# Mutating a nanobody against a DUF1311 protein

The target is a DUF1311 domain-containing protein from Gammaproteobacteria.

Target sequence: MRFLLVFNLVLMSFCAQAQEREIPEDCEVLEGWVTVWIDQVRQAREQIINLKMEGQAPDSDLESKYEYVKYESERFSKAFETRCNSQGFQAQN

Starting nanobody, numbered sequentially along the chain: QLQLVESGGGLVQAGGSMRLSCAASRNIINFVMGWHRQAPGKQRELVAKIEGSRTDYADSVKGRFTISRDNTKNTVYLQMNSLKVEDTAVYYCAAVDSFTANDYWGQGTQVTVSS

Predicted starting complex, target first:
Amino acid sequence: MRFLLVFNLVLMSFCAQAQEREIPEDCEVLEGWVTVWIDQVRQAREQIINLKMEGQAPDSDLESKYEYVKYESERFSKAFETRCNSQGFQAQN
Amino acid sequence: QLQLVESGGGLVQAGGSMRLSCAASRNIINFVMGWHRQAPGKQRELVAKIEGSRTDYADSVKGRFTISRDNTKNTVYLQMNSLKVEDTAVYYCAAVDSFTANDYWGQGTQVTVSS
């Protein structure tokens, strides 16, 4: 009888831990960063739209920038909603 | 997804006129719409684009071609007047979504200008 040993190699996923920008605890500072990230998303999207209308594709640097600023925008916005709505921020939306 | 279908191409005499249509499968109000062309042995080039009411044209067609849109019919037009032999090309409709930056292309329609 042959033994079938199936070793699941647990490949330690080195999630190459990208150094994530630390989210500020101060709600006024955090609100400022949310505004910055939203503006960065808009700017990157505009660049991609303009290239595509010219029949071009964004290069990998621009695509990575777009994905990065979207990721940071979501991360900071969620932190702001979680930490700062209970403290009376975001009354205007 | 957005599907684009061009129509209106064919054979025309130099100095003549032709109108191309681009039918979209859904509402196009939030898209930047445009026409490109590719002549034999040449690179594809933007001919005209429309975003809202703003239009822009390649220098080679300015004054002769007019892009327009009818959002109620989900259709974009290219009116081509004073046609020249060098306008001979496959004409493509293109769209870019203003929210996602995704682009969409039609399959093209041939325009042939004979002298």

All structures and binding effects described here are predicted by computation, and none has been measured in a laboratory.

## Mutant 1: D97F and F99Q

Together, the CDR3 mutations D97F and F99Q are disfavored by the calculation relative to the starting nanobody. Originally, binder Asp97 grazes target Ile49, and binder Phe99 makes a backbone hydrogen bond to target Arg45. The mutant cannot be placed reliably on the target, so its contacts offer no explanation, and either mutation could be responsible. The starting design remains the running best.

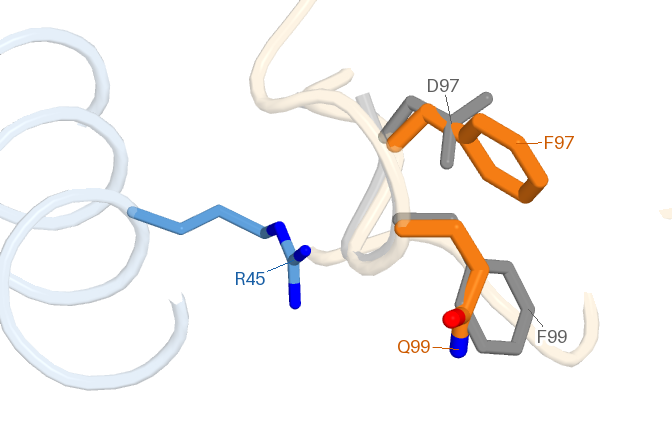
D97F and F99Q are shown near target Arg45, with old side chains in gray, new ones in orange and target residues in blue. Dashes in these pictures mark polar contacts in a single prediction; the text goes by what most predictions agree on, which may be fewer bonds.

## Mutant 2: S98L and A101G

Pairing S98L with A101G in CDR3 is computed to be about neutral. Beforehand, binder Ser98 lightly touches target Arg45 and Ile49, while binder Ala101 rests against target Ile48 and makes a backbone hydrogen bond to Lys52.

The mutant sits differently on the target: its Leu98 meets target Ile38, and its Gly101 has no lasting contact. Removing the alanine methyl group may loosen the loop. A similar outcome can thus conceal a different binding arrangement. Neither mutation is kept.

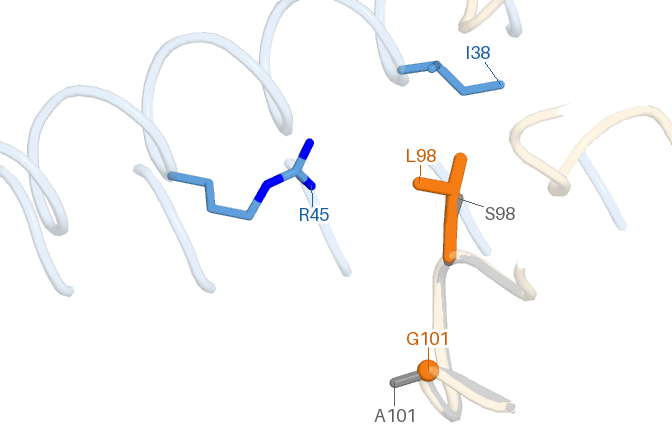
S98L and A101G appear with target Ile38 and Arg45, with the old binder superimposed on the new pose.

## Mutant 3: K49M and F99W

K49M in CDR2, combined with F99W in CDR3, is computed to be unfavorable. In the running best, binder Lys49 brushes target Met53, and the backbone of binder Phe99 bonds to target Arg45. Methionine removes a positive charge and tryptophan enlarges an aromatic side chain, but without a dependable model of the complex, neither effect can be traced. The starting design stays.

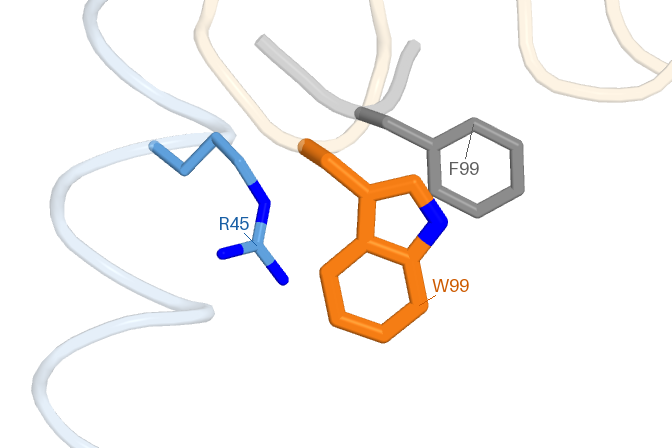
The F99W mutation is shown beside target Arg45.

## Mutant 4: S98Y and D103Y

The calculation disfavors the CDR3 pair S98Y and D103Y. Binder Ser98 has only glancing contact with target Arg45 and Ile49, whereas binder Asp103 lies against target Lys52 and forms a salt bridge with it. Uncharged tyrosine cannot replace that salt bridge, which is a plausible cost. However, the mutant's position on the target is uncertain, and the bulk added at position 98 could also matter. Both mutations are dropped.

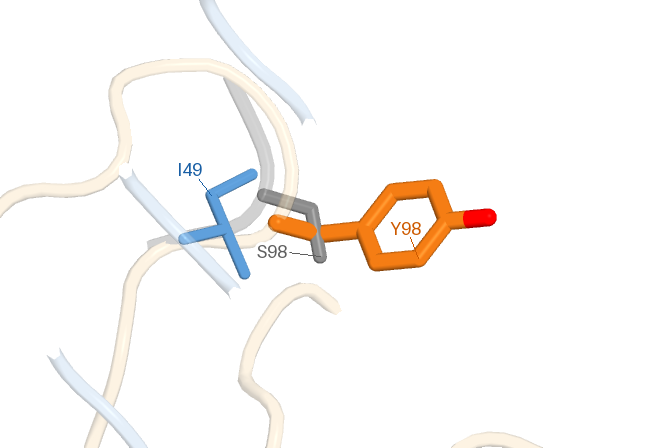
S98Y is drawn with target Ile49, with the mutant overlaid on the earlier design's pose.

## Mutant 5: F99D

On its own, F99D in CDR3 is favored by the calculation. Binder Phe99 makes a backbone hydrogen bond to target Arg45, while the new Asp99 only skims target Arg45 and Tyr66, so direct contacts do not explain the gain. One possibility is that a small, negative side chain suits the neighborhood of a positive arginine better than a hydrophobic ring does. F99D is carried forward in the new running best.

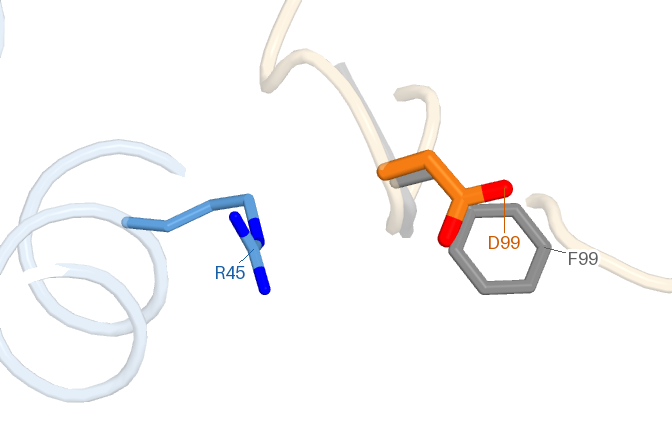
This close-up shows F99D and target Arg45.

## Mutant 6: G34Y

G34Y in CDR1 is computed to be strongly unfavorable. Binder Gly34 lies just within reach of target Met53, and with tyrosine there, no reliable binding arrangement emerges. Glycine has only a hydrogen for a side chain, so it may leave room that the target or neighboring binder residues need. The running best keeps its glycine.

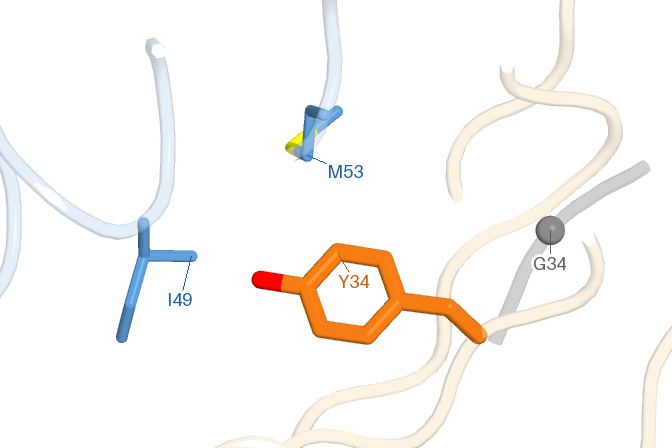
G34Y is shown with target Ile49 and Met53.

## Mutant 7: V32L and N102G

Combining V32L in CDR1 with N102G in CDR3 is computed to be favorable. Binder Val32 contacts target Met53, and the longer Leu32 reaches Ile49 as well, spanning hydrophobic side chains a helical turn apart. Binder position 102 stays in faint contact with target Lys52. Elsewhere, the binder's framework residue His36 gains packing against target Glu54.

Broader packing could explain the gain, but so could a loop adjustment permitted by glycine. Both mutations join F99D in the running best.

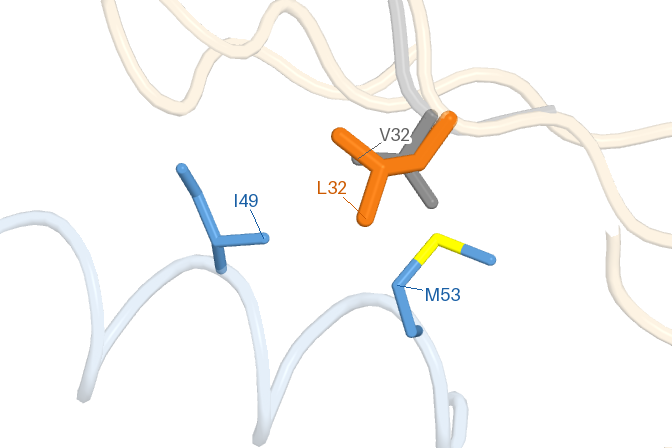
V32L appears alongside target Ile49 and Met53.

## Mutant 8: L32I

The calculation is essentially indifferent to L32I in CDR1. Binder Ile32 keeps leucine's contact with target Met53 but loses the one with Ile49. The two side chains are equal in size and branch at different carbons. Their similar outcomes suggest that reaching target Ile49 from here is dispensable, and they caution against attributing the previous gain to that contact alone. Leu32 is retained.

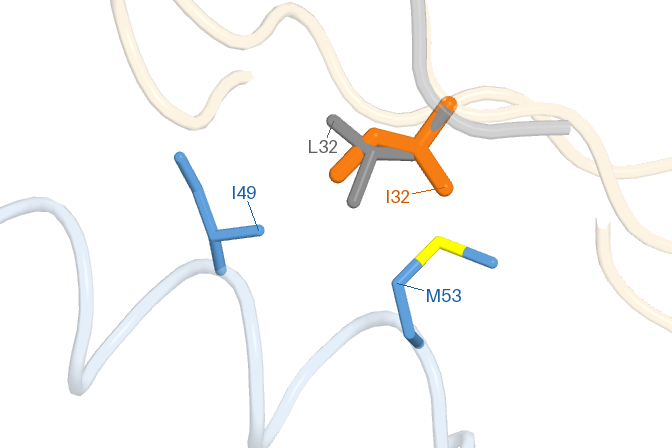
L32I is drawn next to target Ile49 and Met53.

## Mutant 9: L32V and D103S

L32V in CDR1 with D103S in CDR3 is strongly disfavored by the calculation. Binder Val32 holds on to target Met53 but gives up Ile49. Binder Ser103 scarcely reaches target Lys52, losing the aspartate's packing and salt bridge. The effects spread into the binder's framework, where His36 no longer packs against target Glu54, nor Trp105 against target Gly55.

The salt bridge may help seat this whole part of the nanobody, although D103S is not tested alone. The running best is unchanged.

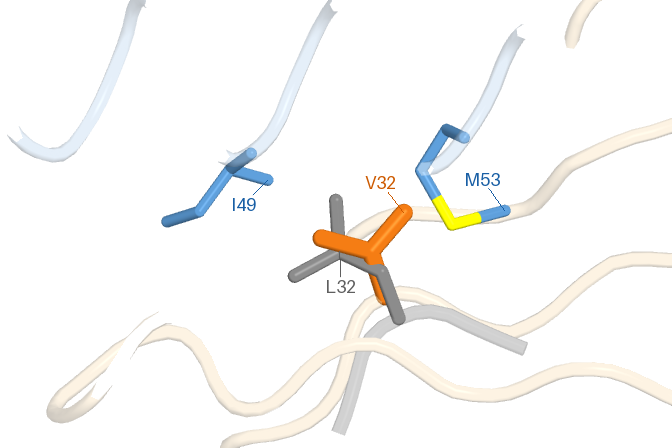
The view shows L32V with target Ile49 and Met53.

## Mutant 10: V96W and T100Q

Introducing V96W and T100Q into CDR3 is computed to be unfavorable. Binder Val96 nestles among target Ile49, Lys52 and Met53, while binder Thr100 sits at the fringe of target Arg45 and Tyr66. The mutant adopts a different pose in which neither new residue keeps a steady hold on the target. Tryptophan may be too large for the space valine fills, though a contribution from glutamine cannot be excluded. The pair is discarded.

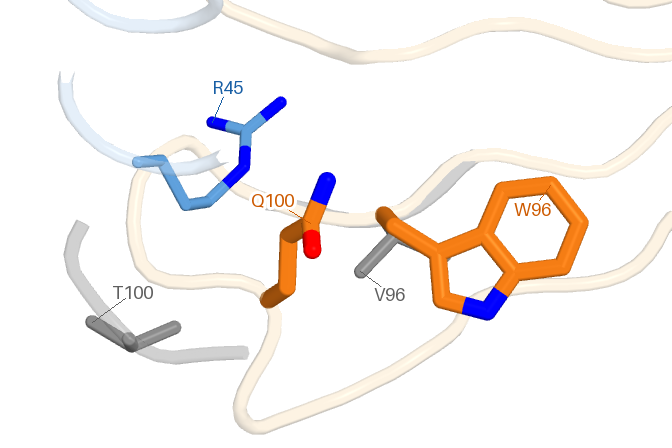
V96W and T100Q are shown with target Arg45, with the old binder aligned to the new pose.

## Mutant 11: L32V and D97S

The calculation strongly disfavors L32V in CDR1 together with D97S in CDR3. The mutations shorten binder Leu32, which lies against target Ile49 and Met53, and remove the charge of binder Asp97, which only grazes Ile49. No trustworthy pose results.

Both mutants that replace Asp97 fare worse, hinting that it might support the loop's shape, but each carries a second mutation. Leu32 and Asp97 stay.

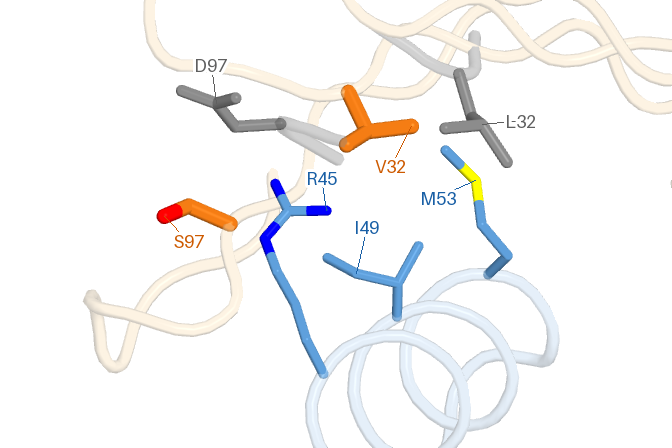
L32V and D97S appear with target Arg45, Ile49 and Met53.

## Mutant 12: E51R and S98L

E51R in CDR2 plus S98L in CDR3 is favored by the calculation. Binder Glu51 has no persistent target contact, whereas Arg51 forms a salt bridge with target Glu46, so the charge reversal may turn repulsion into attraction. Binder Leu98 preserves the backbone hydrogen bond to target Arg45 that Ser98 makes by this stage, and adds hydrophobic packing against target Ile49. The binder's framework residue Leu46 also comes to rest on target Met53.

Either mutation could contribute, and both enter the running best. S98L meets a different target residue in mutant 2, a reminder that contacts depend on the surrounding sequence.

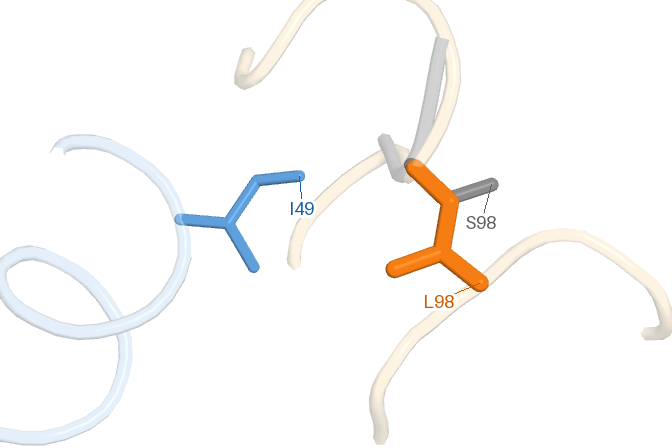
S98L is shown beside target Ile49.

## Mutant 13: R51K and V96I

R51K in CDR2 and V96I in CDR3 are together computed to be unfavorable. Binder Ile96 touches the same target residues as valine: Ile49, Lys52 and Met53. Binder Lys51 keeps a positive charge but loses the salt bridge to target Glu46. Arginine's longer reach and broad guanidinium group may be needed for that pairing, although crowding from the larger isoleucine is also possible. Neither mutation is adopted.

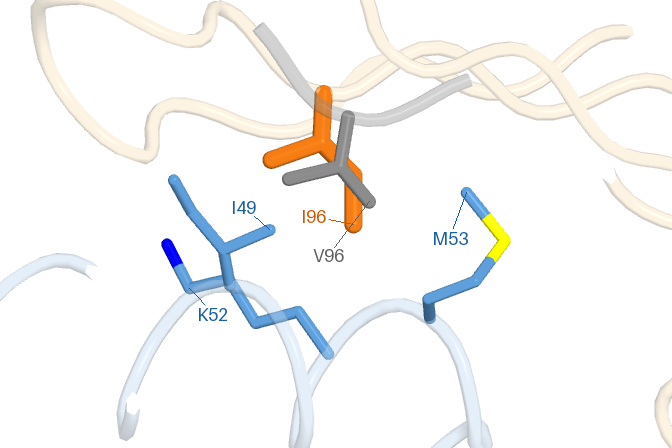
V96I is drawn with target Ile49, Lys52 and Met53.

## Mutant 14: G34Y

Made in the current running best, G34Y in CDR1 is again strongly disfavored by the calculation. Binder Gly34 still has marginal contact with target Met53, and the tyrosine mutant again lacks a credible pose. The same result in two backgrounds strengthens the inference that a large ring does not fit here, so glycine stays.

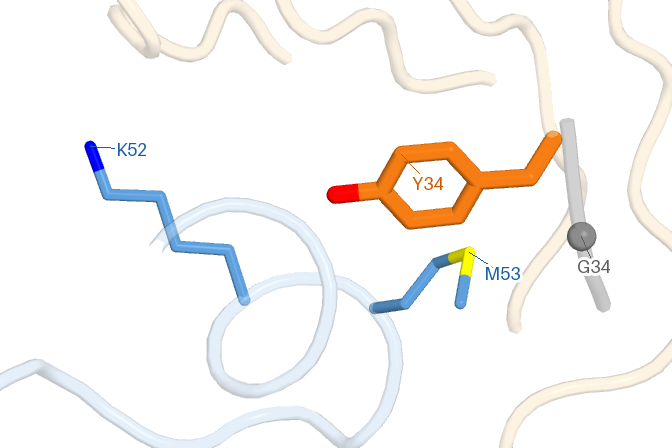
G34Y appears near target Lys52 and Met53.

## Mutant 15: M33Y and T100A

The combination of M33Y in CDR1 and T100A in CDR3 is computed to be highly unfavorable. Binder position 33 brushes target Met53 both before and after, and binder Ala100 loses threonine's slight contact with target Arg45 and Tyr66. Such small differences do not explain so large a penalty, which might instead arise within the nanobody's own structure. Both mutations are set aside.

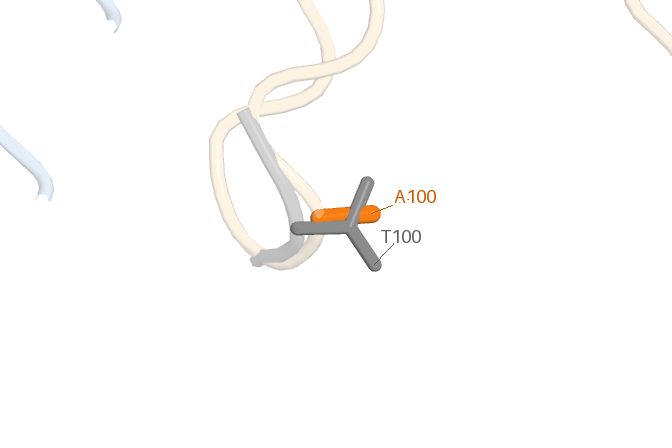
T100A is shown with no target residue close enough to draw.

## Mutant 16: G102D

G102D in CDR3 is neither clearly favored nor disfavored by the calculation. Like the glycine it replaces, binder Asp102 only skirts target Lys52, and no salt bridge appears. Placing opposite charges near each other does not guarantee a predicted gain, perhaps because their geometry must also match. The running best keeps Gly102.

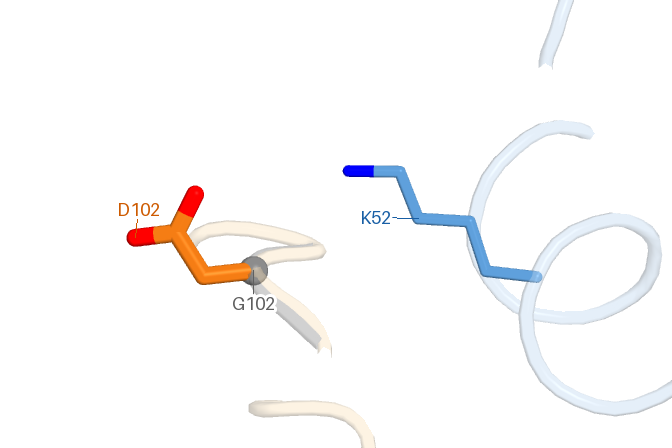
G102D is shown next to target Lys52.

## What this target wants from a binder

The overall best design is mutant 12, which carries V32L, E51R, S98L, F99D and N102G. It is strongly favored by the calculation over the starting nanobody, and its interface is predicted with moderate confidence.

Final sequence: QLQLVESGGGLVQAGGSMRLSCAASRNIINFLMGWHRQAPGKQRELVAKIRGSRTDYADSVKGRFTISRDNTKNTVYLQMNSLKVEDTAVYYCAAVDLDTAGDYWGQGTQVTVSS

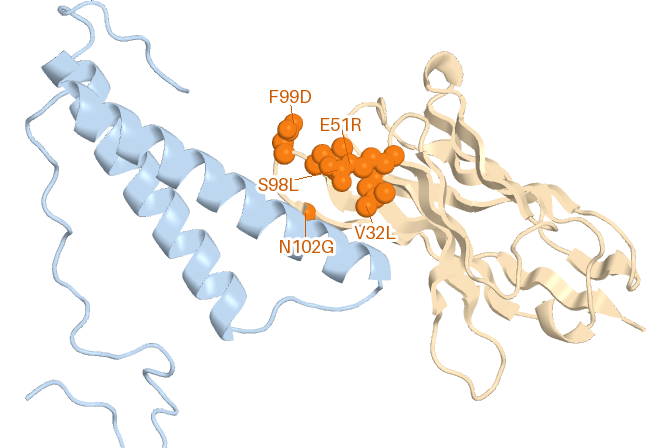
The whole final complex is shown with the target in pale blue, the binder in pale orange and the side chains that differ from the start as orange spheres.

The predictions favor a binder that covers the hydrophobic residues of a mostly helical site with modestly sized aliphatic side chains. Binder Leu32 and Val96 lie against target Ile49 and Met53, with binder Leu98 adding to the cover on Ile49 and binder Leu46 to that on Met53. Binder Ala101 meets target Ile48. Isoleucine serves about as well as leucine at position 32.

Around this patch, the predictions favor complementary charges: binder Arg51 with target Glu46, binder Asp103 with target Lys52, and binder Lys49, which also lies against Met53, with target Glu54. Aspartate is preferred to phenylalanine at binder position 99. The backbones of binder Leu98 and Ala101 hydrogen-bond to target Arg45 and Lys52, respectively. In the binder's framework, His36 bonds to the backbone of target Met53 and contacts Glu54, while Trp105 covers target Gly55.

The clearest mutation to avoid is tyrosine in place of binder Gly34. With less certainty, because the evidence comes from paired mutations, the predictions also discourage enlarging Val96, shortening Leu32, exchanging Arg51 for lysine, replacing Asp97 or Asp103, and combining M33Y with T100A.